# Reshaping an antibody interface against a PadR family regulator

The starting design is an antibody Fv modeled across a helical patch and neighboring strands of its target, a PadR family transcriptional regulator from Acidobacteriota.

Target sequence: MATNESDLVQGTLDVLILKALALQELHGMGISRRIGQMTNGAFDVKPGSLFPALHRMEEAGWLTSNWGQAETNRRAKFYALTKTGRKQLRTETERWARISFAMGAALGIGQEAL

Starting design: VH: EVQLQESGPSLVKPSQTLSLTCSVTGDSISNKMWSWIRKFPGNKLEYMGYIISNGSTGYHPSLKSRISITRDTSKNQHYLQLSSVTTEDTATYYCANDGLKYWGEGTLVTVSA VL: DIVLTQSPATLSVTPGDSVSLSCRASQSVDVLLHWYQQKSHESPRLLIKYGKVRMSGIPSRFSGSGSGTDFTLSINSVETEDFGMYFCQQDEGNLPTFGGGTKLEIK

Modelled complex:
Amino acid sequence: MATNESDLVQGTLDVLILKALALQELHGMGISRRIGQMTNGAFDVKPGSLFPALHRMEEAGWLTSNWGQAETNRRAKFYALTKTGRKQLRTETERWARISFAMGAALGIGQEAL
Amino acid sequence: EVQLQESGPSLVKPSQTLSLTCSVTGDSISNKMWSWIRKFPGNKLEYMGYIISNGSTGYHPSLKSRISITRDTSKNQHYLQLSSVTTEDTATYYCANDGLKYWGEGTLVTVSA
Amino acid sequence: DIVLTQSPATLSVTPGDSVSLSCRASQSVDVLLHWYQQKSHESPRLLIKYGKVRMSGIPSRFSGSGSGTDFTLSINSVETEDFGMYFCQQDEGNLPTFGGGTKLEIK
């Protein structure tokens, strides 16, 4: 069951975007598709939240962009992580690891090997 | 931060080619989309075309046979050529960046005998 | 080509009035709709991107809403420096296109 992205805390969307771009640059709807894949369909990020976030993250210096052609031969703006963006991804990954552990303990959610 | 400035003739005779230059400072043209737009008498805006990072262009269908947008990355300039002009091409011509956030000051080009 | 129809063509108001300008697209542009202001003898100024994102330096009295085919630019309490032309522009189609504009003028 996909979660509407309006239910996300803003910082959560940013981390998902950073992770989606970790291995390759993608255009906007490619980022949304990748987030859906990474989360096994739990998140369906709509353009109305996605594009404002991409704009803000580029202004923050975490992303850069360039124009190219998508699979459809239409012009599309592709985004890539900057060095600062990769650092931010690492920082947020560590923060979320701590949050996940703490919340799992507090809520009694079982954990798993490894 | 980003600044754009159009330059070229202000008067062109019918059937000639209109040639304009956009000089860009504060950003490199090799990695962005750069656009030409014109405003007709009567305040109508027309997006004429673009050039993107790999050199590919896209043009307004009504201009496709007469327009050429090119660039020189070593000079950080991009260019508009519009051939076979008529008085209907009289307009203020603007260049702009990929988000149409930064525009040049515009240059009025009059096509008149 | 995606046609953008702006209404009204002219809007005459007194400073202090609140107004709404309409832009309707011939087919969905999702949220890829942007708003510009152009005063006499000036270049267009980008006000709003993606239907609702106000650009840095734009006064908070400007706001945008809408998605799909119907978009609105709202100006709460018009000031004298707000008079001029307003254009919408879409970024979904093969090429950007502009609406015909709305002239905001003093009553």

All structures here are computed, so every effect on binding is a prediction rather than a measurement. Antibody residues carry H: or L: for the heavy or light chain, and target residues have no prefix. Numbering is sequential along each chain.

On the helical side, L:D30, L:V31, L:L32, L:Y50, L:V53 and L:M55 cover P47, G48, F51, P52 and H55. Along the strands, H:M33, H:I52, H:S53 and H:D98 gather around W67, while H:Y50 and CDR-L3 hold R75. Each step modifies the best design so far, the incumbent, and is judged against it.

## Around W67, R75 and the helical patch

The first step combines H:D98S, L:D30E, L:V31G and L:N94S. Beforehand, H:D98 rests on W67 and hydrogen-bonds to it, L:D30 touches P47, L:V31 touches P47 and G48, and the backbone of L:N94 bonds to R75. Once these replacements are introduced, the predicted interaction weakens sharply, and the incumbent stays. The variant cannot be placed reliably. Trimming side chains on both faces may remove support, but no single replacement can be blamed.

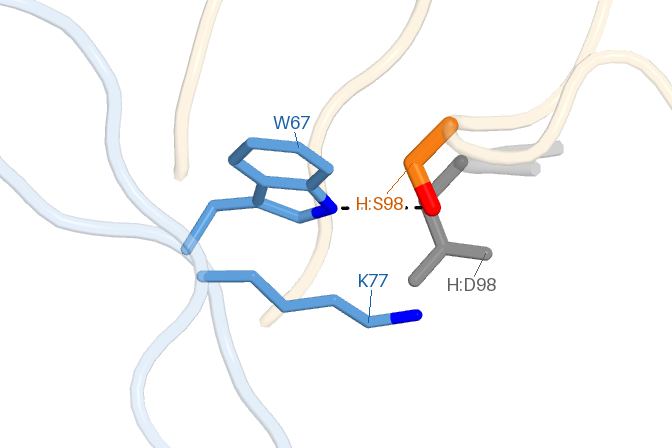
H:D98S is shown beside W67 and K77, with the old side chain gray, the new one orange and target residues blue. In every panel, a dashed line is a polar contact in that particular model; the text counts only contacts that most of the models share.

H:D98E alone lengthens the acidic side chain that meets W67. The computed binding call is a loss. No dependable pose emerges, but since the charge is preserved, the extra methylene plausibly fits poorly here.

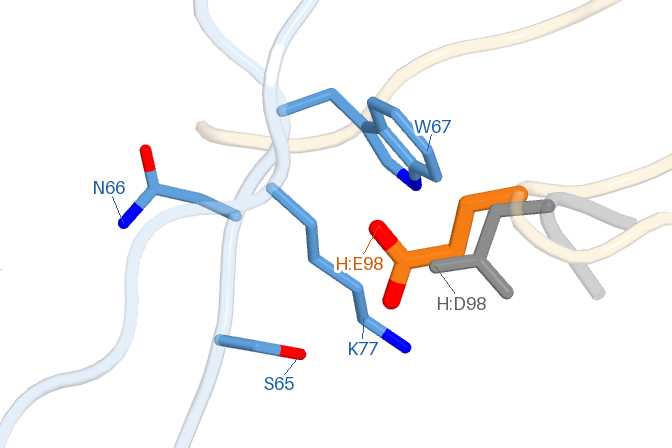
H:D98E is shown with S65, N66, W67 and K77.

H:Y50T exchanges the CDR-H2 ring lying against R75 for a small, branched alcohol. In the model it appears to impair binding severely, leaving the pose uncertain. Aromatic rings offer arginine a broad surface, which threonine probably cannot supply.

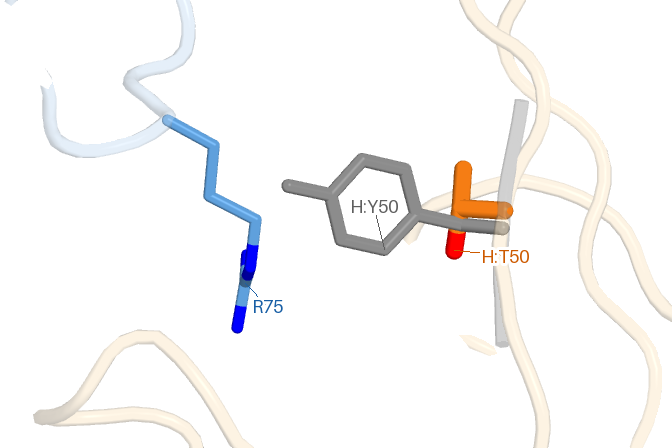
H:Y50T is shown near R75, with the variant laid onto the incumbent's pose.

L:G51A adds a methyl group at a CDR-L2 position with no consistent target contact. For predicted binding, it is essentially neutral, and glycine stays. Alanine finds no steady partner either, which likely explains the indifference.

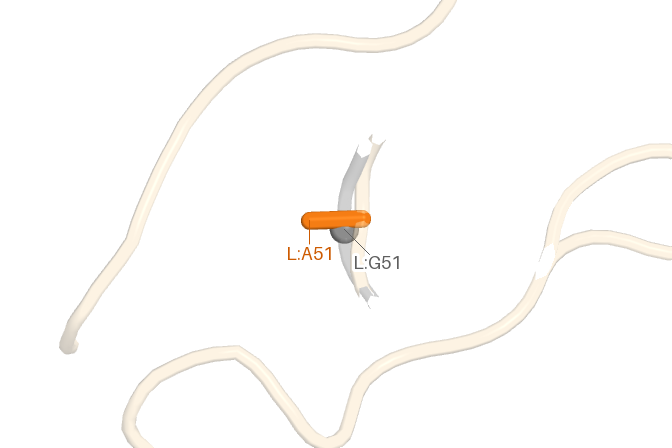
L:G51A is shown with no target residue near enough to draw.

H:Y50F keeps the ring that meets R75 and removes only its hydroxyl. With this replacement, the modeled interaction weakens, though less than with threonine. The pose is again unresolved. The comparison suggests that both ring and hydroxyl contribute, although the contacts do not reveal the hydroxyl's role.

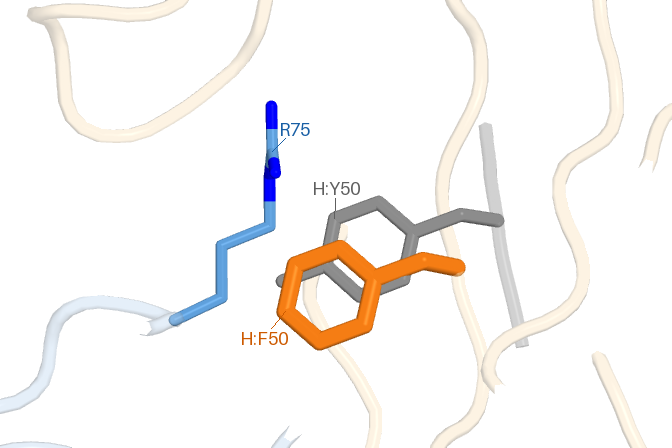
H:Y50F is shown beside R75.

## CDR-H3 and CDR-L3 along the strands

H:G99D puts a carboxylate where glycine makes no steady target contact. The predicted binding call is a gain, and this variant becomes the incumbent. H:D99 forms a salt bridge with K77, while W67 loses its packing with H:I52 and its hydrogen bonds with H:S53 and H:D98. Pairing the lysine's positive charge apparently outweighs those losses.

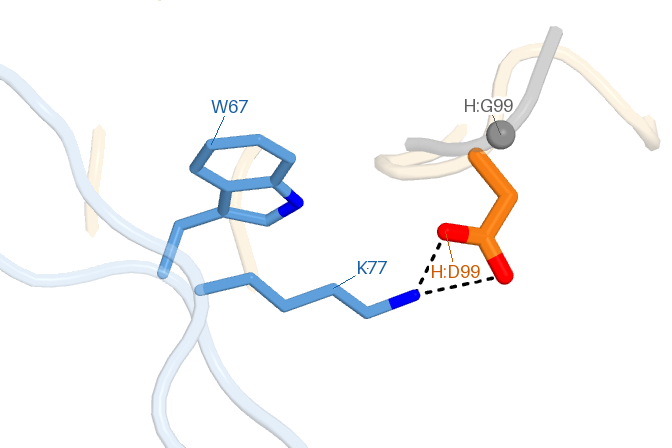
H:G99D is shown with W67 and K77.

L:N94Q lengthens an amide that, in this incumbent, hydrogen-bonds to R74 while its backbone bonds to R75. It appears to have little effect on computed binding and is not kept. Glutamine retains only the backbone bond, suggesting that the link to R74 adds little.

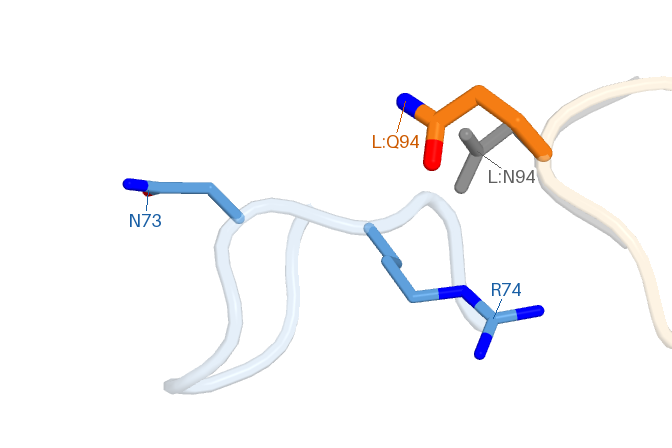
L:N94Q is shown with N73 and R74.

L:D91Y replaces the aspartate that forms a salt bridge with R75. For modeled binding, it is detrimental. Tyrosine leans on W67 and bonds to R75 through its backbone, and H:S53 regains its bond to the W67 backbone. However, both the R75 salt bridge and the one between H:D99 and K77 disappear, probably costing more than the new contacts return.

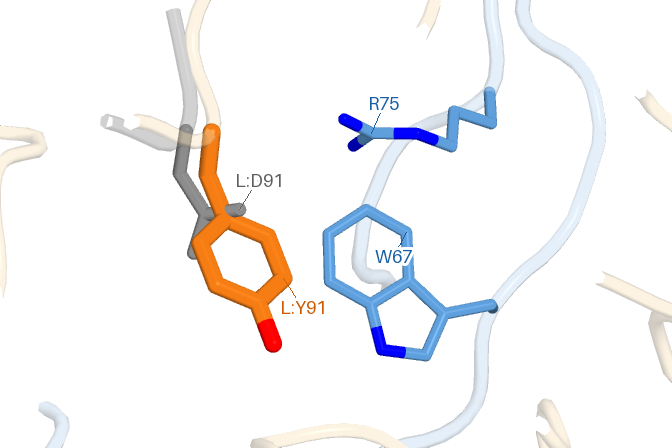
L:D91Y is shown with W67 and R75.

L:E92R reverses the charge of a residue whose backbone hydrogen-bonds to R74. After this replacement, the predicted interaction persists much as before, so glutamate stays. Arginine makes the same bond. A main-chain contact can survive a very different side chain, which is the likely explanation here.

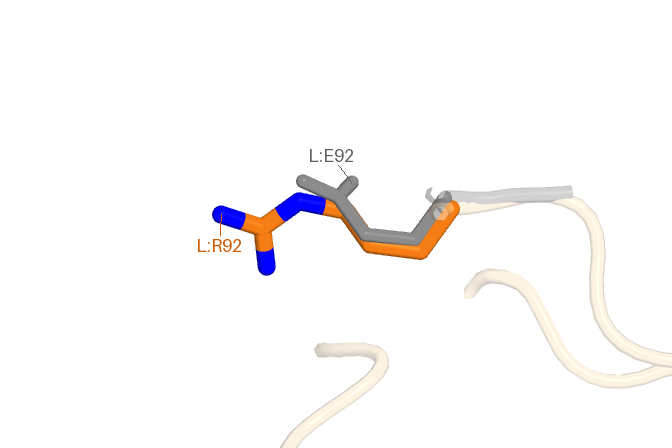
L:E92R is shown with no target residue within drawing range.

## CDR-H2 and the surrounding loops

H:I52L moves the branch point of a side chain that now touches only G68. It appears to improve binding in the model and is carried forward. Leucine spans W67, G68 and Q69. Since the two residues are equal in size, a better match to the strand's shape is the probable cause.

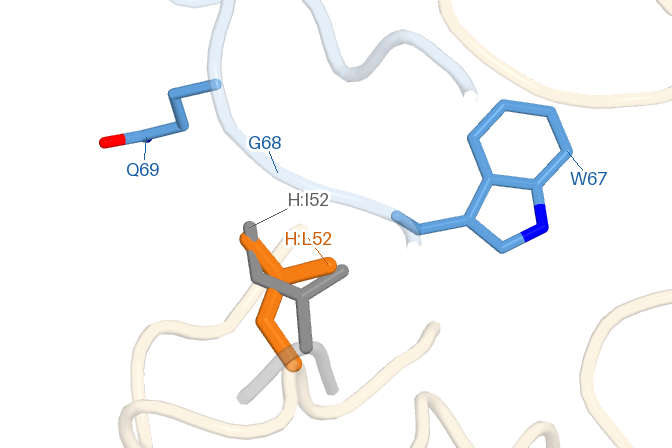
H:I52L is shown along W67, G68 and Q69.

The next step joins H:S53E, H:D98L, L:N94F and L:P96Y. In the incumbent, H:S53 grazes N66 and W67, H:D98 rests on W67, L:N94 bonds to R74, and L:P96 sits against R75. The computed call is a large loss, with no trustworthy pose. The added bulk may crowd the strands, but the individual effects cannot be separated.

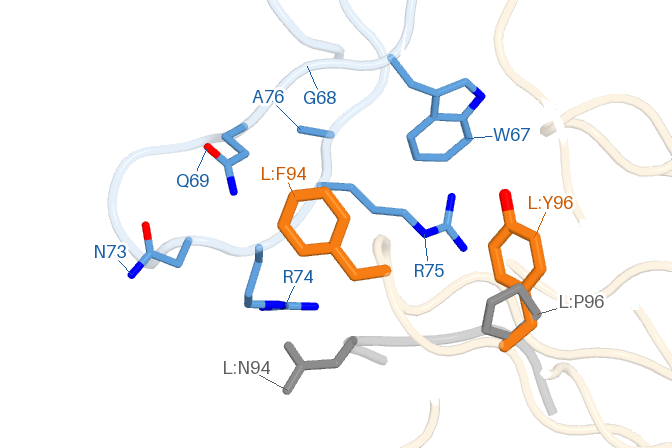
L:N94F and L:P96Y are overlaid on the incumbent's pose, near target residues including W67, N73, R74 and R75.

H:Y50I offers R75 an aliphatic side chain in place of the tyrosine ring. For predicted binding, it is strongly detrimental, and the variant has no well-defined placement. Taken with threonine and phenylalanine, this suggests that hydrophobicity alone is insufficient and that the position favors the whole tyrosine.

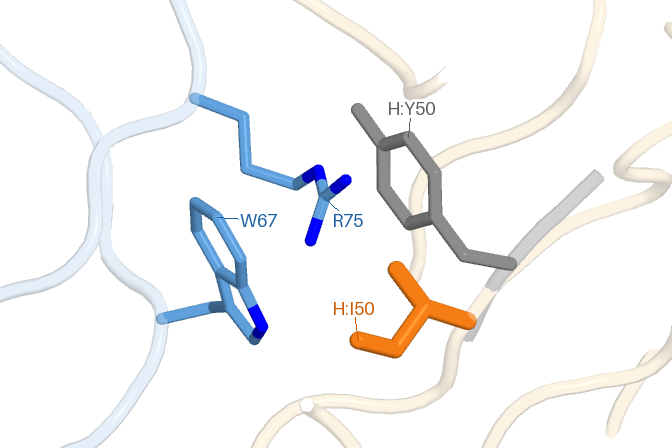
H:Y50I is shown with W67 and R75.

Another step combines H:L52F, L:Y50H, L:K52R and L:N94H. H:L52 lies along W67 to Q69, L:Y50 covers F51 and H55, L:K52 skims G48 and P52, and L:N94 bonds to R74. Once these are introduced, the modeled interaction weakens greatly. The new contacts are too uncertain to read. Phenylalanine may overfill the leucine's space, or histidine may cover the helix less well, but neither is tested alone.

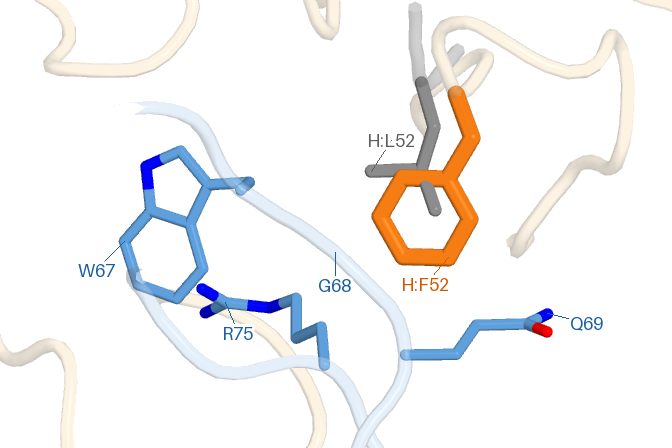
H:L52F is shown with W67, G68, Q69 and R75.

## CDR-H1 and the edges of the interface

H:N31S, H:K32R, L:L32M and L:K52S come together. Both heavy-chain residues only brush N66, while L:L32 rests on F51 and L:K52 skims G48 and P52. The predicted call is a gain, and the whole set enters the incumbent.

The backbone of H:S31 now bonds to N66, and H:R32 bonds to the backbone of S65. L:M32 keeps the F51 contact, while L:S52 has no steady partner. Elsewhere, L:D91 loses its salt bridge with R75 and L:N94 its bond to R74. Firmer attachment at S65 and N66 may compensate, though the credit belongs to the group.

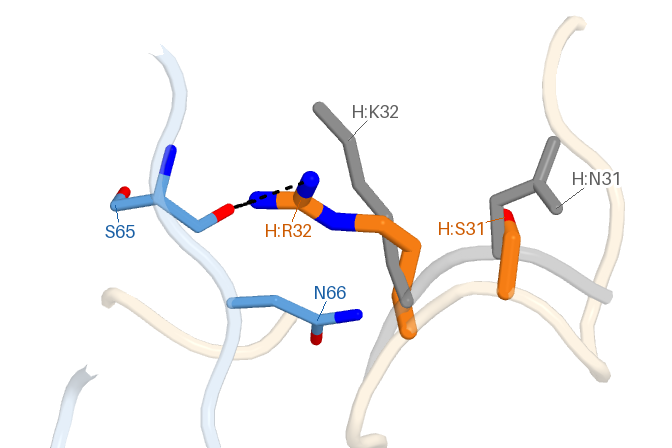
H:K32R and H:N31S are shown with S65 and N66.

H:S56M, L:D30F, L:M55Y and L:P96Y alter a serine that hydrogen-bonds to Q69 and residues touching P47, H55 and R75, respectively. Together they appear to impair computed binding severely. Each new side chain meets the same partner, but methionine trades the hydrogen bond for packing. Other contacts shift: H:L52 reaches R75, L:Y50 reaches P52, and L:K49 replaces L:V53 against H55 while leaving the like-charged K77. The lost bond or the bulky rings may matter, but these contacts do not explain so large a drop.

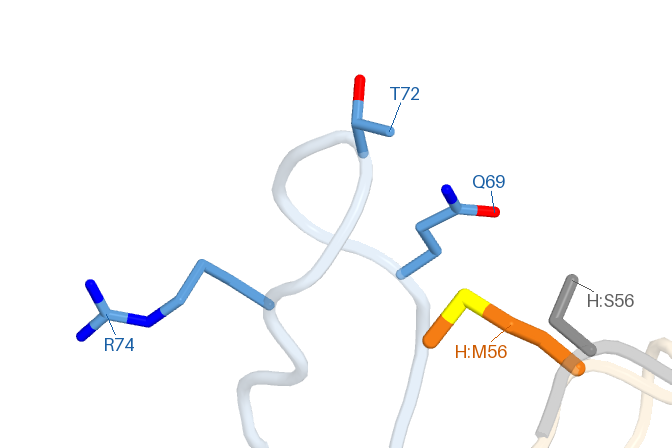
H:S56M is shown with Q69, T72 and R74.

The following step makes H:R32N, H:Y50G, L:N94Y and L:L95Y. H:R32 bonds to the S65 backbone, and the others meet R75: H:Y50 by packing, L:N94 through its backbone and L:L95 only faintly. For predicted binding, the combination is highly detrimental and is set aside.

H:N32 settles against N66 and W67, bonding to the latter's backbone, and L:E92 regains its backbone bond to R74. However, H:G50 and L:Y95 make no steady contact, L:Y94 merely grazes R74 and R75, and L:P96 leaves R75. The H:S31 bond to N66 and the H:L52 contact with Q69 also vanish. Uncovering R75 is a plausible cause, consistent with the other H:Y50 replacements, though not isolated here.

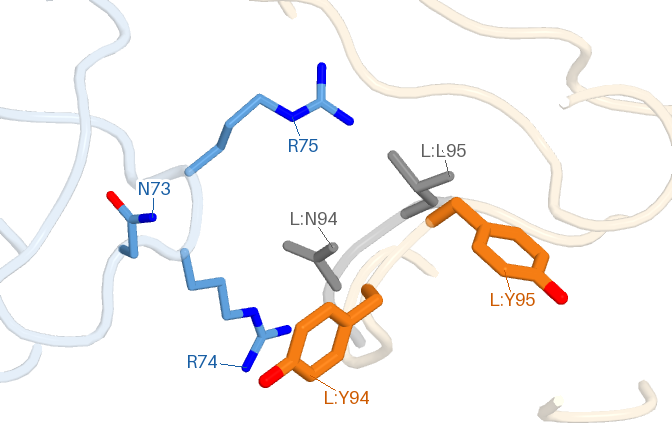
L:N94Y and L:L95Y are shown with N73, R74 and R75.

## The interface as a whole

The best design carries H:N31S, H:K32R, H:I52L, H:G99D, L:L32M and L:K52S. It is predicted to bind far better than the start, with a confidently modeled interface.

Final design: VH: EVQLQESGPSLVKPSQTLSLTCSVTGDSISSRMWSWIRKFPGNKLEYMGYILSNGSTGYHPSLKSRISITRDTSKNQHYLQLSSVTTEDTATYYCANDDLKYWGEGTLVTVSA VL: DIVLTQSPATLSVTPGDSVSLSCRASQSVDVMLHWYQQKSHESPRLLIKYGSVRMSGIPSRFSGSGSGTDFTLSINSVETEDFGMYFCQQDEGNLPTFGGGTKLEIK

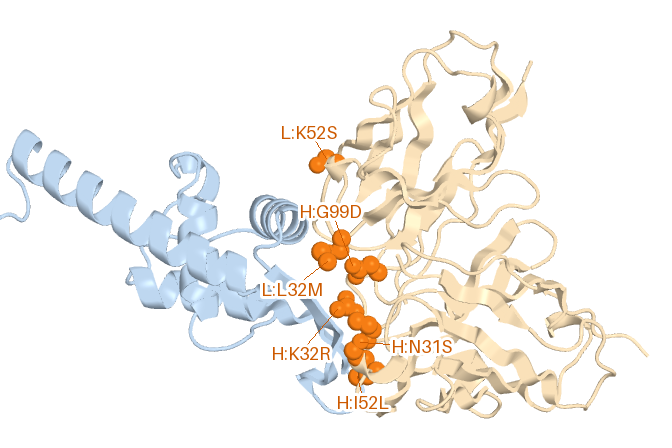
The final complex is shown with the target pale blue, the binder pale orange and side chains that differ from the start as orange spheres.

The predictions most clearly favor tyrosine at H:50 against R75, aspartate at H:99 opposite K77, and leucine over isoleucine at H:52 along W67 to Q69. They also prefer aspartate to glutamate at H:98, and aspartate to tyrosine at L:91, although the L:91 salt bridge is absent from the best design.

With less direct support, they favor hydrogen-bonding partners for S65, N66 and Q69, supplied by H:R32, the H:S31 backbone and H:S56. H:M33 adds nonpolar packing on W67, and L:V31, L:M32, L:Y50, L:V53 and L:M55 give the helical patch a largely nonpolar cover.

The single replacements at L:51, L:92 and L:94 offer no predicted advantage. The models argue against shrinking H:Y50 or removing its hydroxyl, and against sacrificing the K77 salt bridge for extra packing. They also disfavor every tested combination that puts new aromatic side chains into CDR-L3, beside R74 and R75.